Reshaping a minibinder against a bacterial histidine kinase

The starting design is a helical minibinder of 68 residues that rests its first two helices against a signal transduction histidine kinase from Cyclobacterium qasimii. All structures and binding effects described here come from computation, and none has been measured.

Target sequence: MHQGKIAVQSEEGVGTTVSLQLNKTLPKNGNGANSFDYAKSGVFDLENKNVLIVEDNALNQMVLKILIGNWKNSRFEIANNGQEAIDLLKAQPFDVVLMDLQMPVMDGYEATTAIRAGAAGTAMSKVPIIAVTADVTQKARFRVLEVGMDDYMTKPINKEELYNKIKKAIYLGNPEMPHK

Starting binder: YTAAERRKFFNDAMTQFNFVVKNPGMYTDREIGLIMKATVIFAKKYASEADYQIVRGKVRAFMERLAQ

The two are predicted to dock like this:
Amino acid sequence: MHQGKIAVQSEEGVGTTVSLQLNKTLPKNGNGANSFDYAKSGVFDLENKNVLIVEDNALNQMVLKILIGNWKNSRFEIANNGQEAIDLLKAQPFDVVLMDLQMPVMDGYEATTAIRAGAAGTAMSKVPIIAVTADVTQKARFRVLEVGMDDYMTKPINKEELYNKIKKAIYLGNPEMPHK
Amino acid sequence: YTAAERRKFFNDAMTQFNFVVKNPGMYTDREIGLIMKATVIFAKKYASEADYQIVRGKVRAFMERLAQ
Repeated sequence: MHQGKIAVQSEEGVGTTVSLQLNKTLPKNGNGANSFDYAKSGVFDLENKNVLIVEDNALNQMVLKILIGNWKNSRFEIANNGQEAIDLLKAQPFDVVLMDLQMPVMDGYEATTAIRAGAAGTAMSKVPIIAVTADVTQKARFRVLEVGMDDYMTKPINKEELYNKIKKAIYLGNPEMPHK
Repeated sequence: YTAAERRKFFNDAMTQFNFVVKNPGMYTDREIGLIMKATVIFAKKYASEADYQIVRGKVRAFMERLAQ
């Protein structure tokens, strides 16, 4: 082992350490959940889980659709801003949300705050949310955690990191078993 | 869309395009083809004519290199 687990390679300052939850650190080495490489098998399978993609840039939307749509048993919907994301979460359940942070109408921070406060109903108030951002600053990473997001990844979108983050969020942050 | 918003959208998209071009082995041929098609369509909509032609040339050169 390892053991180092972990982290997402959020090597920037505090993100790294607090995540100490992860990084060089994480004491709870458990498993290296953060370092677990679901993509290594070469089989990209979402097992019929539902992903909500929240992204206002049409090319980034299309890249995510192309990548996720090629995975086995994948299901996803696209929202163009935070308000559309809330509306979709009210209309149907999702297992994970990919939330771009900077969008018109309602940005990803505002949307997350509202979702955690129950704006999309109690059932989805704790849905796993992965921030997707070009902003790698330490301040942004703190804010992501502070508003209640569960993880982050940076642009440009890396296919394997995307898959690993989604699988981690579904398996570790969701009360239901990810497999089944 | 304002000019500043269009520039931001284009720059974000080009960052993603450049990542794919630098890491082609990460993707299947089908994924690359679809992403390159989407990139050209996006540049036509949001980029200046000059930038659109540059993107078309970059996509063509990349796809020709992959076909070798």

The binder's first helix runs past target Asp56, Asn57 and Leu59 and along the target loop from Pro156 to Asn158. Its second helix covers a mostly nonpolar helical face formed by target Ala58, Leu59, Met62, Val63, Ile66 and Leu67. At one end, binder Glu31 pairs with target Lys159. Each trial alters the current lead and is compared with it.

Trial 1 makes D12Y and A13L. Binder Asp12 grazes target Asn57 and Asn60, while Ala13 rests on target Leu59. With these changes, binding is likely to be far poorer. No reliable pose emerges; two larger side chains may be more than this spot can hold.

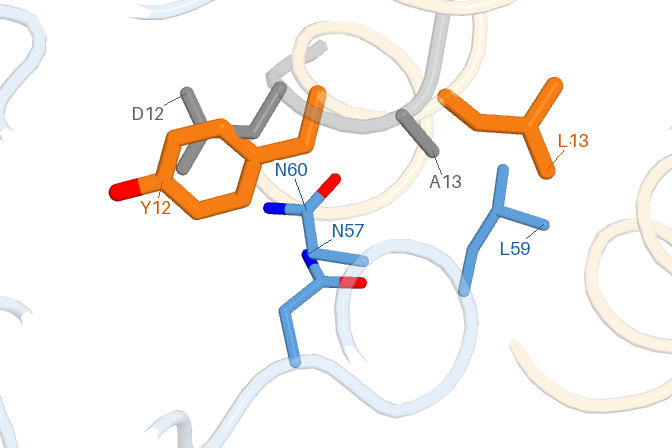
D12Y and A13L overlaid on the earlier pose near target Asn57, Leu59 and Asn60, with old side chains gray, new ones orange and target residues blue. The close-ups each come from a single predicted structure, whose polar contacts are dashed; some don't hold up in repeat predictions, and the text doesn't count them.

Trial 2 combines F9G and F42L. Binder Phe9 lies against target Asp56 and hydrogen-bonds through backbone to Asn57, and Phe42 covers target Ala58 and Leu59. The pair is predicted to loosen binding. Leu42 keeps those partners and adds Met62, but Gly9 makes only glancing contact and the binder shifts. Losing aromatic surface probably costs packing, and glycine may also weaken the helix.

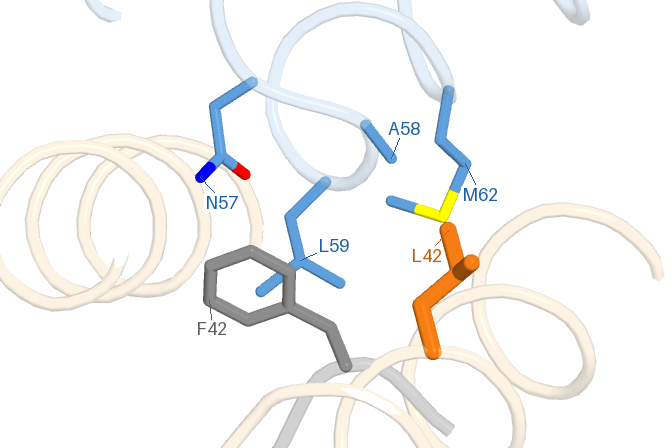
F42L beside target Asn57, Ala58, Leu59 and Met62.

Trial 3 introduces Q16A and L34A. Binder Gln16 touches target Val63, Pro156 and Ile157 and hydrogen-bonds to the Ile157 backbone; Leu34 sits on target Ile66. The computed effect is unfavorable for binding. Ala34 still meets Ile66, but Ala16 only brushes Leu59 and the pose moves. Alanine seems too short to fill the space between the target's helix and loop.

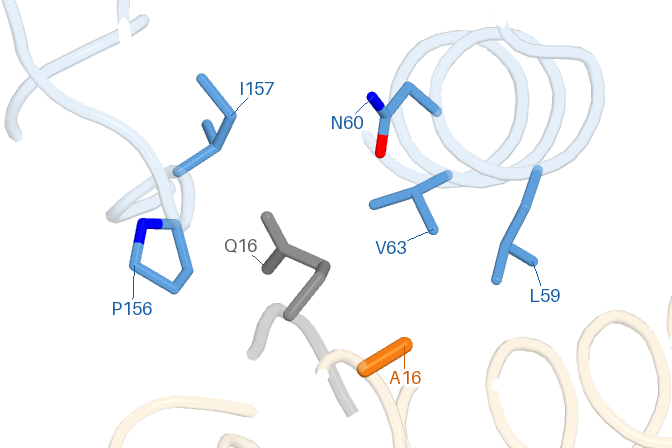
Q16A among target Leu59, Asn60, Val63, Pro156 and Ile157.

Trial 4 pairs Q16T, at the same position, with M26Q, replacing a methionine that leans on target Asn158. If both are made, binding is likely to be poorer. In a shifted pose, Thr16 touches Val63 and hydrogen-bonds to target Asn60, while Gln26 hardly engages. Both positions lose their hold on the target loop, which may explain the decline.

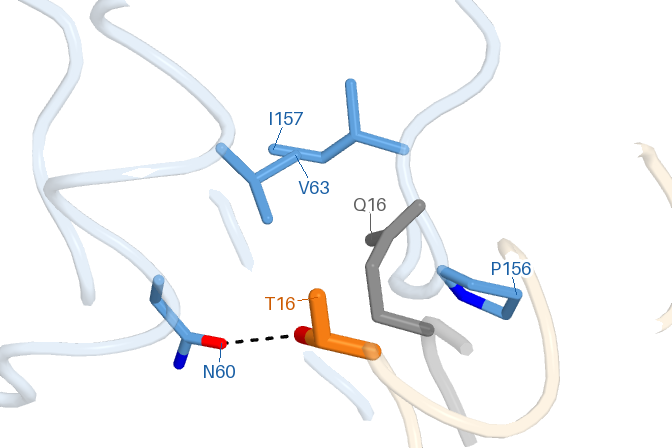
Q16T with target Asn60, Val63, Pro156 and Ile157.

Trial 5 makes N18E and G33A, at binder positions with no lasting target contact. Built into the current lead, they tighten predicted binding, and both are carried forward. Neither new residue engages the target, so contacts do not explain the gain. Glutamate and alanine favor helices more than asparagine and glycine do, and may steady the fold.

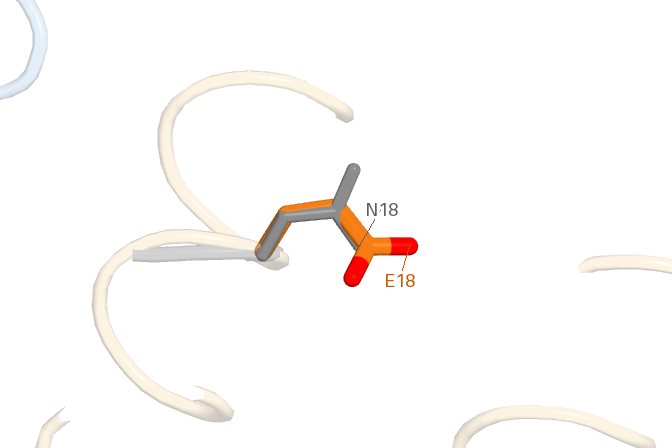
N18E, with no target residue near enough to draw.

Trial 6 tries E31R and A38I. Besides its salt bridge to target Lys159, binder Glu31 touches Ile66 and hydrogen-bonds to Asn70; Ala38 lies against target Met62. The predicted effect is strongly unfavorable, and the variant finds no dependable pose. Arginine would put a positive charge beside the lysine, and isoleucine may crowd Met62.

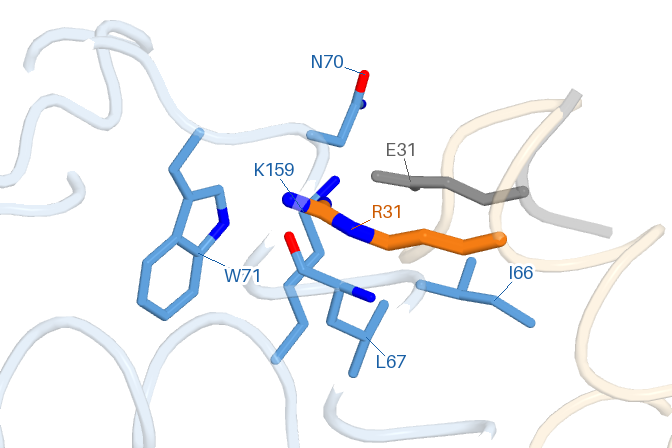
E31R overlaid on the earlier pose near target Ile66, Leu67, Asn70, Trp71 and Lys159.

Trial 7 combines F9V and E31M, replacing the ring beside target Asp56 and Asn57 and the acid facing target Lys159. Binding is likely to be much poorer, with no trustworthy placement of the binder. Methionine cannot form a salt bridge and valine covers less surface than phenylalanine, so both ends of the interface may suffer.

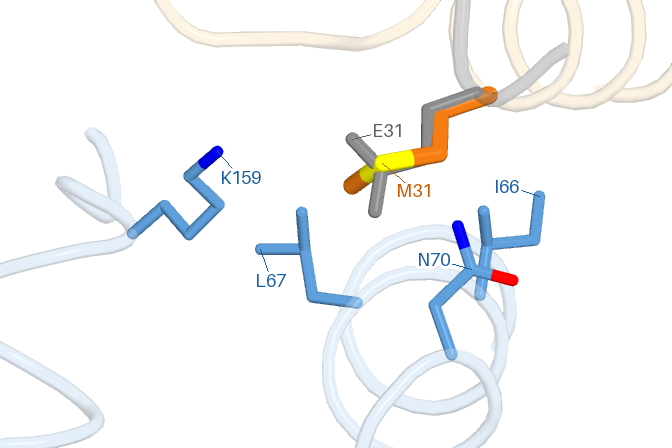
E31M near target Ile66, Leu67, Asn70 and Lys159.

Trial 8 makes A13L and Q16V, where the binder meets target Leu59 and reaches across Val63 to the loop. Together they are predicted to loosen binding greatly, leaving the pose uncertain. Valine is short and lacks glutamine's amide. A13L also accompanied the large drop in trial 1, suggesting limited room at position 13, though it is never tested alone.

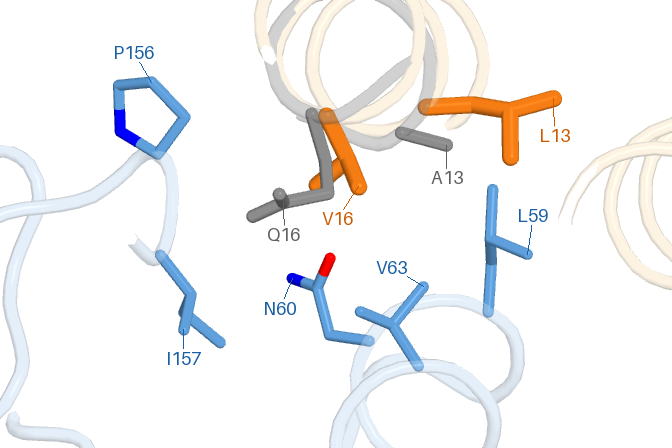
Q16V and A13L overlaid on the earlier pose near target Leu59, Asn60, Val63, Pro156 and Ile157.

Trial 9 introduces K8I and E31D. Binder Lys8 just skims target Gln102, and Glu31 holds the salt bridge. The modelled effect on binding is unfavorable. Ile8 has no lasting contact, and Asp31 keeps target Ile66 and Asn70 but loses Lys159. Charge alone appears insufficient here: the acid also needs glutamate's reach.

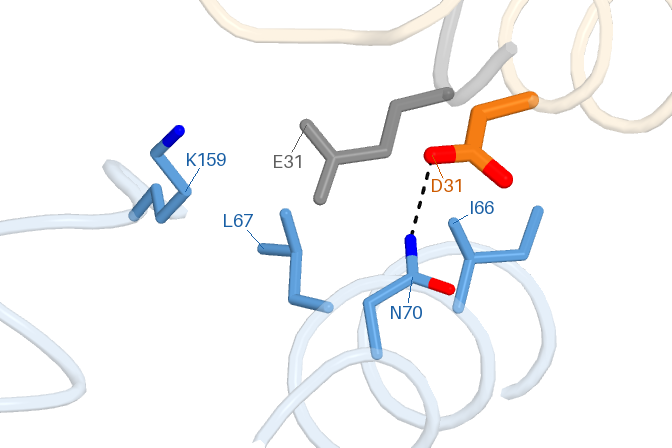
E31D with target Ile66, Leu67, Asn70 and Lys159.

Trial 10 makes A13G, F19Q, Y27P and L34E. On the target, the old residues touch Leu59, the Pro156 to Asn158 loop, Leu67 and Lys159, and Ile66, respectively. With all four, binding is likely to be far poorer, and no convincing pose forms. Stripping nonpolar and aromatic packing while placing a charge against Ile66 is a plausible cause, but no single change can be blamed.

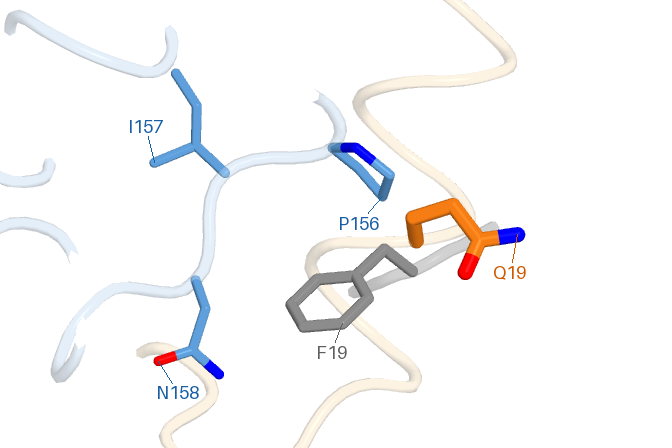
F19Q beside target Pro156, Ile157 and Asn158.

Trial 11 pairs A3P, away from the interface, with Q16L, replacing the glutamine bonded to the target Ile157 backbone. These changes tighten predicted binding and join the current lead. Leu16 trades the loop for target Leu59 and Val63. Binder Tyr27 now hydrogen-bonds to the Ile157 backbone, and binder Asp12 to target Asn57. Leucine plausibly suits this greasy patch, reaching farther than alanine, threonine or valine, although proline near the start of the helix may also contribute.

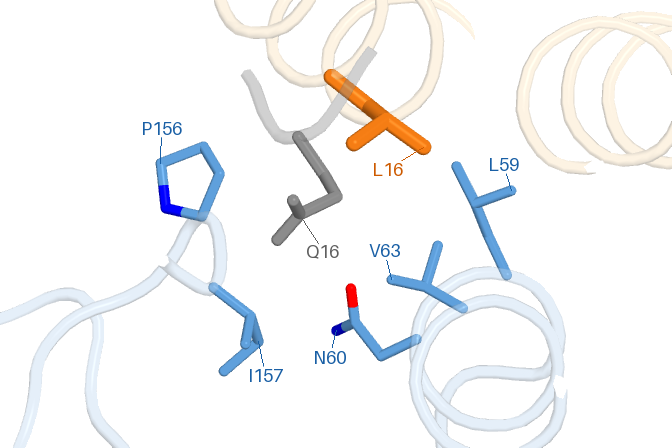
Q16L among target Leu59, Asn60, Val63, Pro156 and Ile157.

Trial 12 makes L16Q and F19Y. Binder Leu16 covers target Leu59 and Val63, and Phe19 lies on target Pro156 and Ile157. The computed effect is strongly unfavorable. Gln16 regains its backbone bond and Tyr19 hydrogen-bonds to target Asn158, but the pose shifts. Binder Asp12 loses its bond to Asn57, and binder Tyr46 leaves target Ala58. The new hydrogen bonds apparently do not repay these losses.

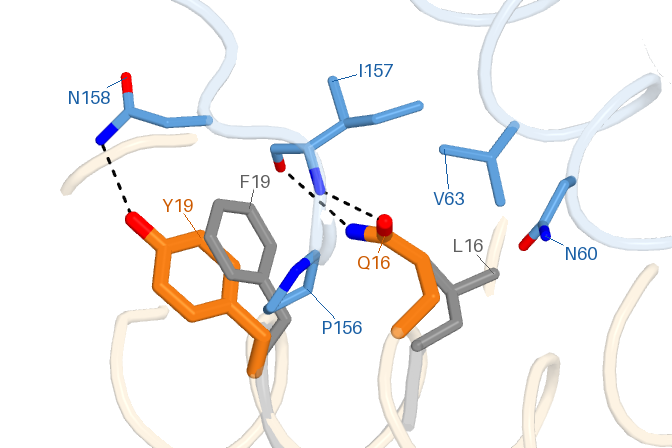
L16Q and F19Y near target Asn60, Val63, Pro156, Ile157 and Asn158, with the old binder overlaid on the new pose.

Trial 13 again takes the leucine off target Leu59 and Val63 with L16Q, this time alongside A50E in the third helix, clear of the target. Binding is likely to be much poorer. Glu50 makes no lasting contact, Gln16 returns to the loop, and the binder shifts, again breaking the bond from its Asp12 to target Asn57. The repeated pattern points to L16Q as the probable cause in this background.

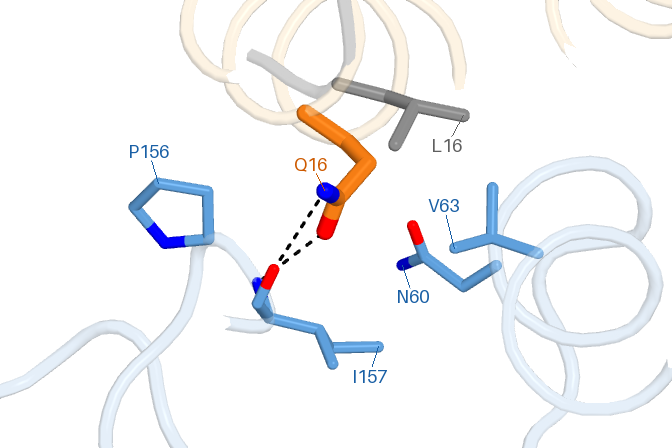
L16Q near target Asn60, Val63, Pro156 and Ile157, with the old binder overlaid on the new pose.

Trial 14 combines D12R and M26T. Binder Asp12 hydrogen-bonds to target Asn57, and Met26 rests on target Asn158. The pair is predicted to loosen binding sharply. Arg12 loses the hydrogen bond, Thr26 only grazes target Ile157, and binder Thr15 and Phe19 give up loop contacts. Threonine is probably too short to stand in for methionine, though either change could dominate.

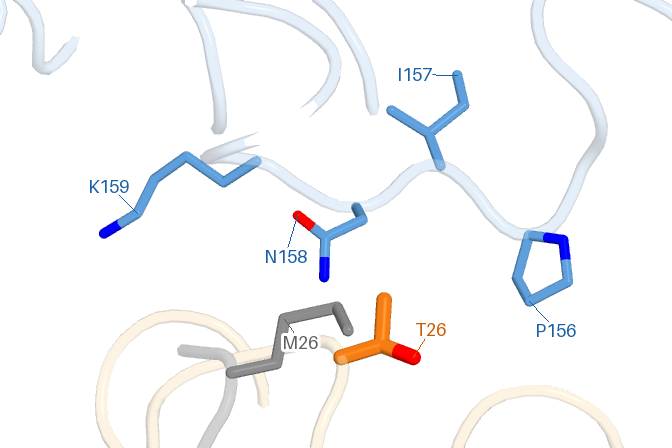
M26T beside target Pro156, Ile157, Asn158 and Lys159.

Trial 15 makes L34N and F42M, at the residues covering target Ile66 and target Ala58 and Leu59. The expected effect is unfavorable for binding. Both retain their partners and Met42 adds target Met62, but binder Thr15 and Tyr46 lose their packing. Polar asparagine is likely a poorer match for isoleucine, and a flexible chain may cover the helix less well than a ring.

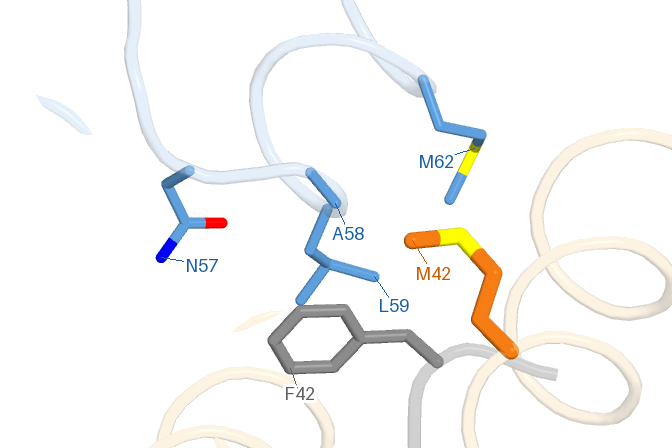
F42M with target Asn57, Ala58, Leu59 and Met62.

Trial 16 brings together L16Q, F19Y, P24Q and T39I. Binder Leu16 sits on target Leu59 and Val63, and Phe19 on target Pro156 and Ile157; Pro24 has no lasting contact, and Thr39 skims Leu59. If all four are made, binding is likely to be better, and this variant becomes the current lead. The pose shifts, yet Gln16 stays on Leu59 and Val63. Tyr19 hydrogen-bonds to target Asn158, and binder Phe42 extends to target Met62.

Only P24Q and T39I separate this variant from trial 12, so one or both account for the reversal. Gln24 stays clear of the target and Ile39 still only skims Leu59, so they may act indirectly, by adjusting how the binder's helices sit.

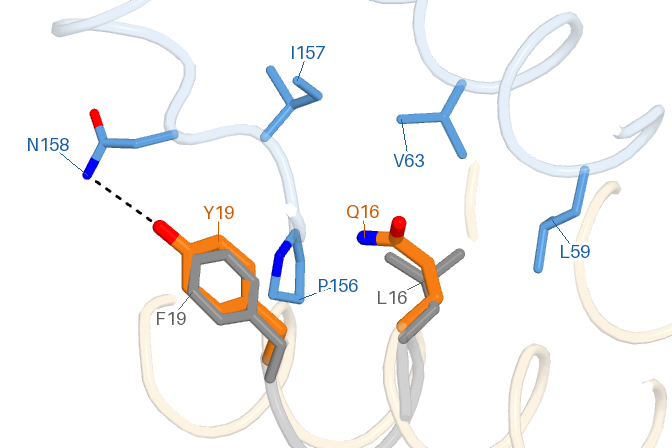
F19Y and L16Q with target Leu59, Val63, Pro156, Ile157 and Asn158.

This design is the best overall, with a confidently modelled interface and predicted binding far better than at the start. It carries A3P, N18E, F19Y, P24Q, G33A and T39I, with position 16 back to glutamine.

Final binder: YTPAERRKFFNDAMTQFEYVVKNQGMYTDREIALIMKAIVIFAKKYASEADYQIVRGKVRAFMERLAQ

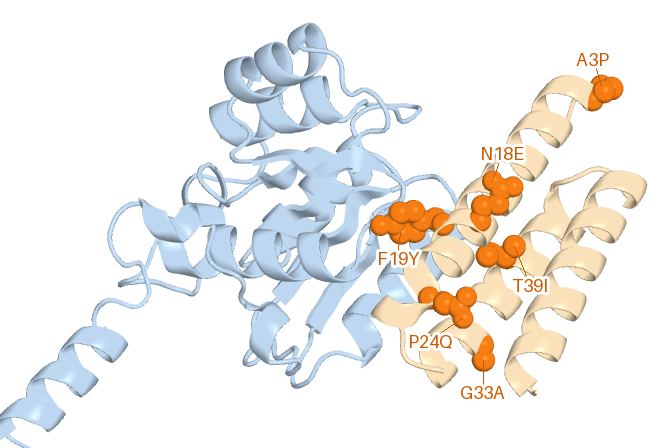
The final complex, with the target pale blue, the binder pale orange and side chains that differ from the start as orange spheres.

For this target, the predictions favor nonpolar cover over its helical face: binder Leu34 and Ile35 on Ile66, a small Ala38 on Met62, Tyr27 on Leu67, and aromatic Phe42 and Tyr46 around Ala58. Position 16 does best with a fairly long side chain on target Leu59 and Val63, either leucine or, in a suitable background, glutamine. Along the target loop, the favored residues are an aromatic at 19 and methionine at 26. Polar anchors hold the ends, with binder Asp12 bonding to target Asn57 and binder Glu31 to target Asn70 and Lys159. Helix-friendly residues outside the interface also seem to help.

Because the changes come in groups, the cautions are inferences. The predictions disfavor bulk at binder positions 12, 13 and 38, short side chains at 16, loss of the rings at 9, 19, 27 and 42, polar residues at 26 and 34, and shortening, neutralizing or reversing the charge of Glu31.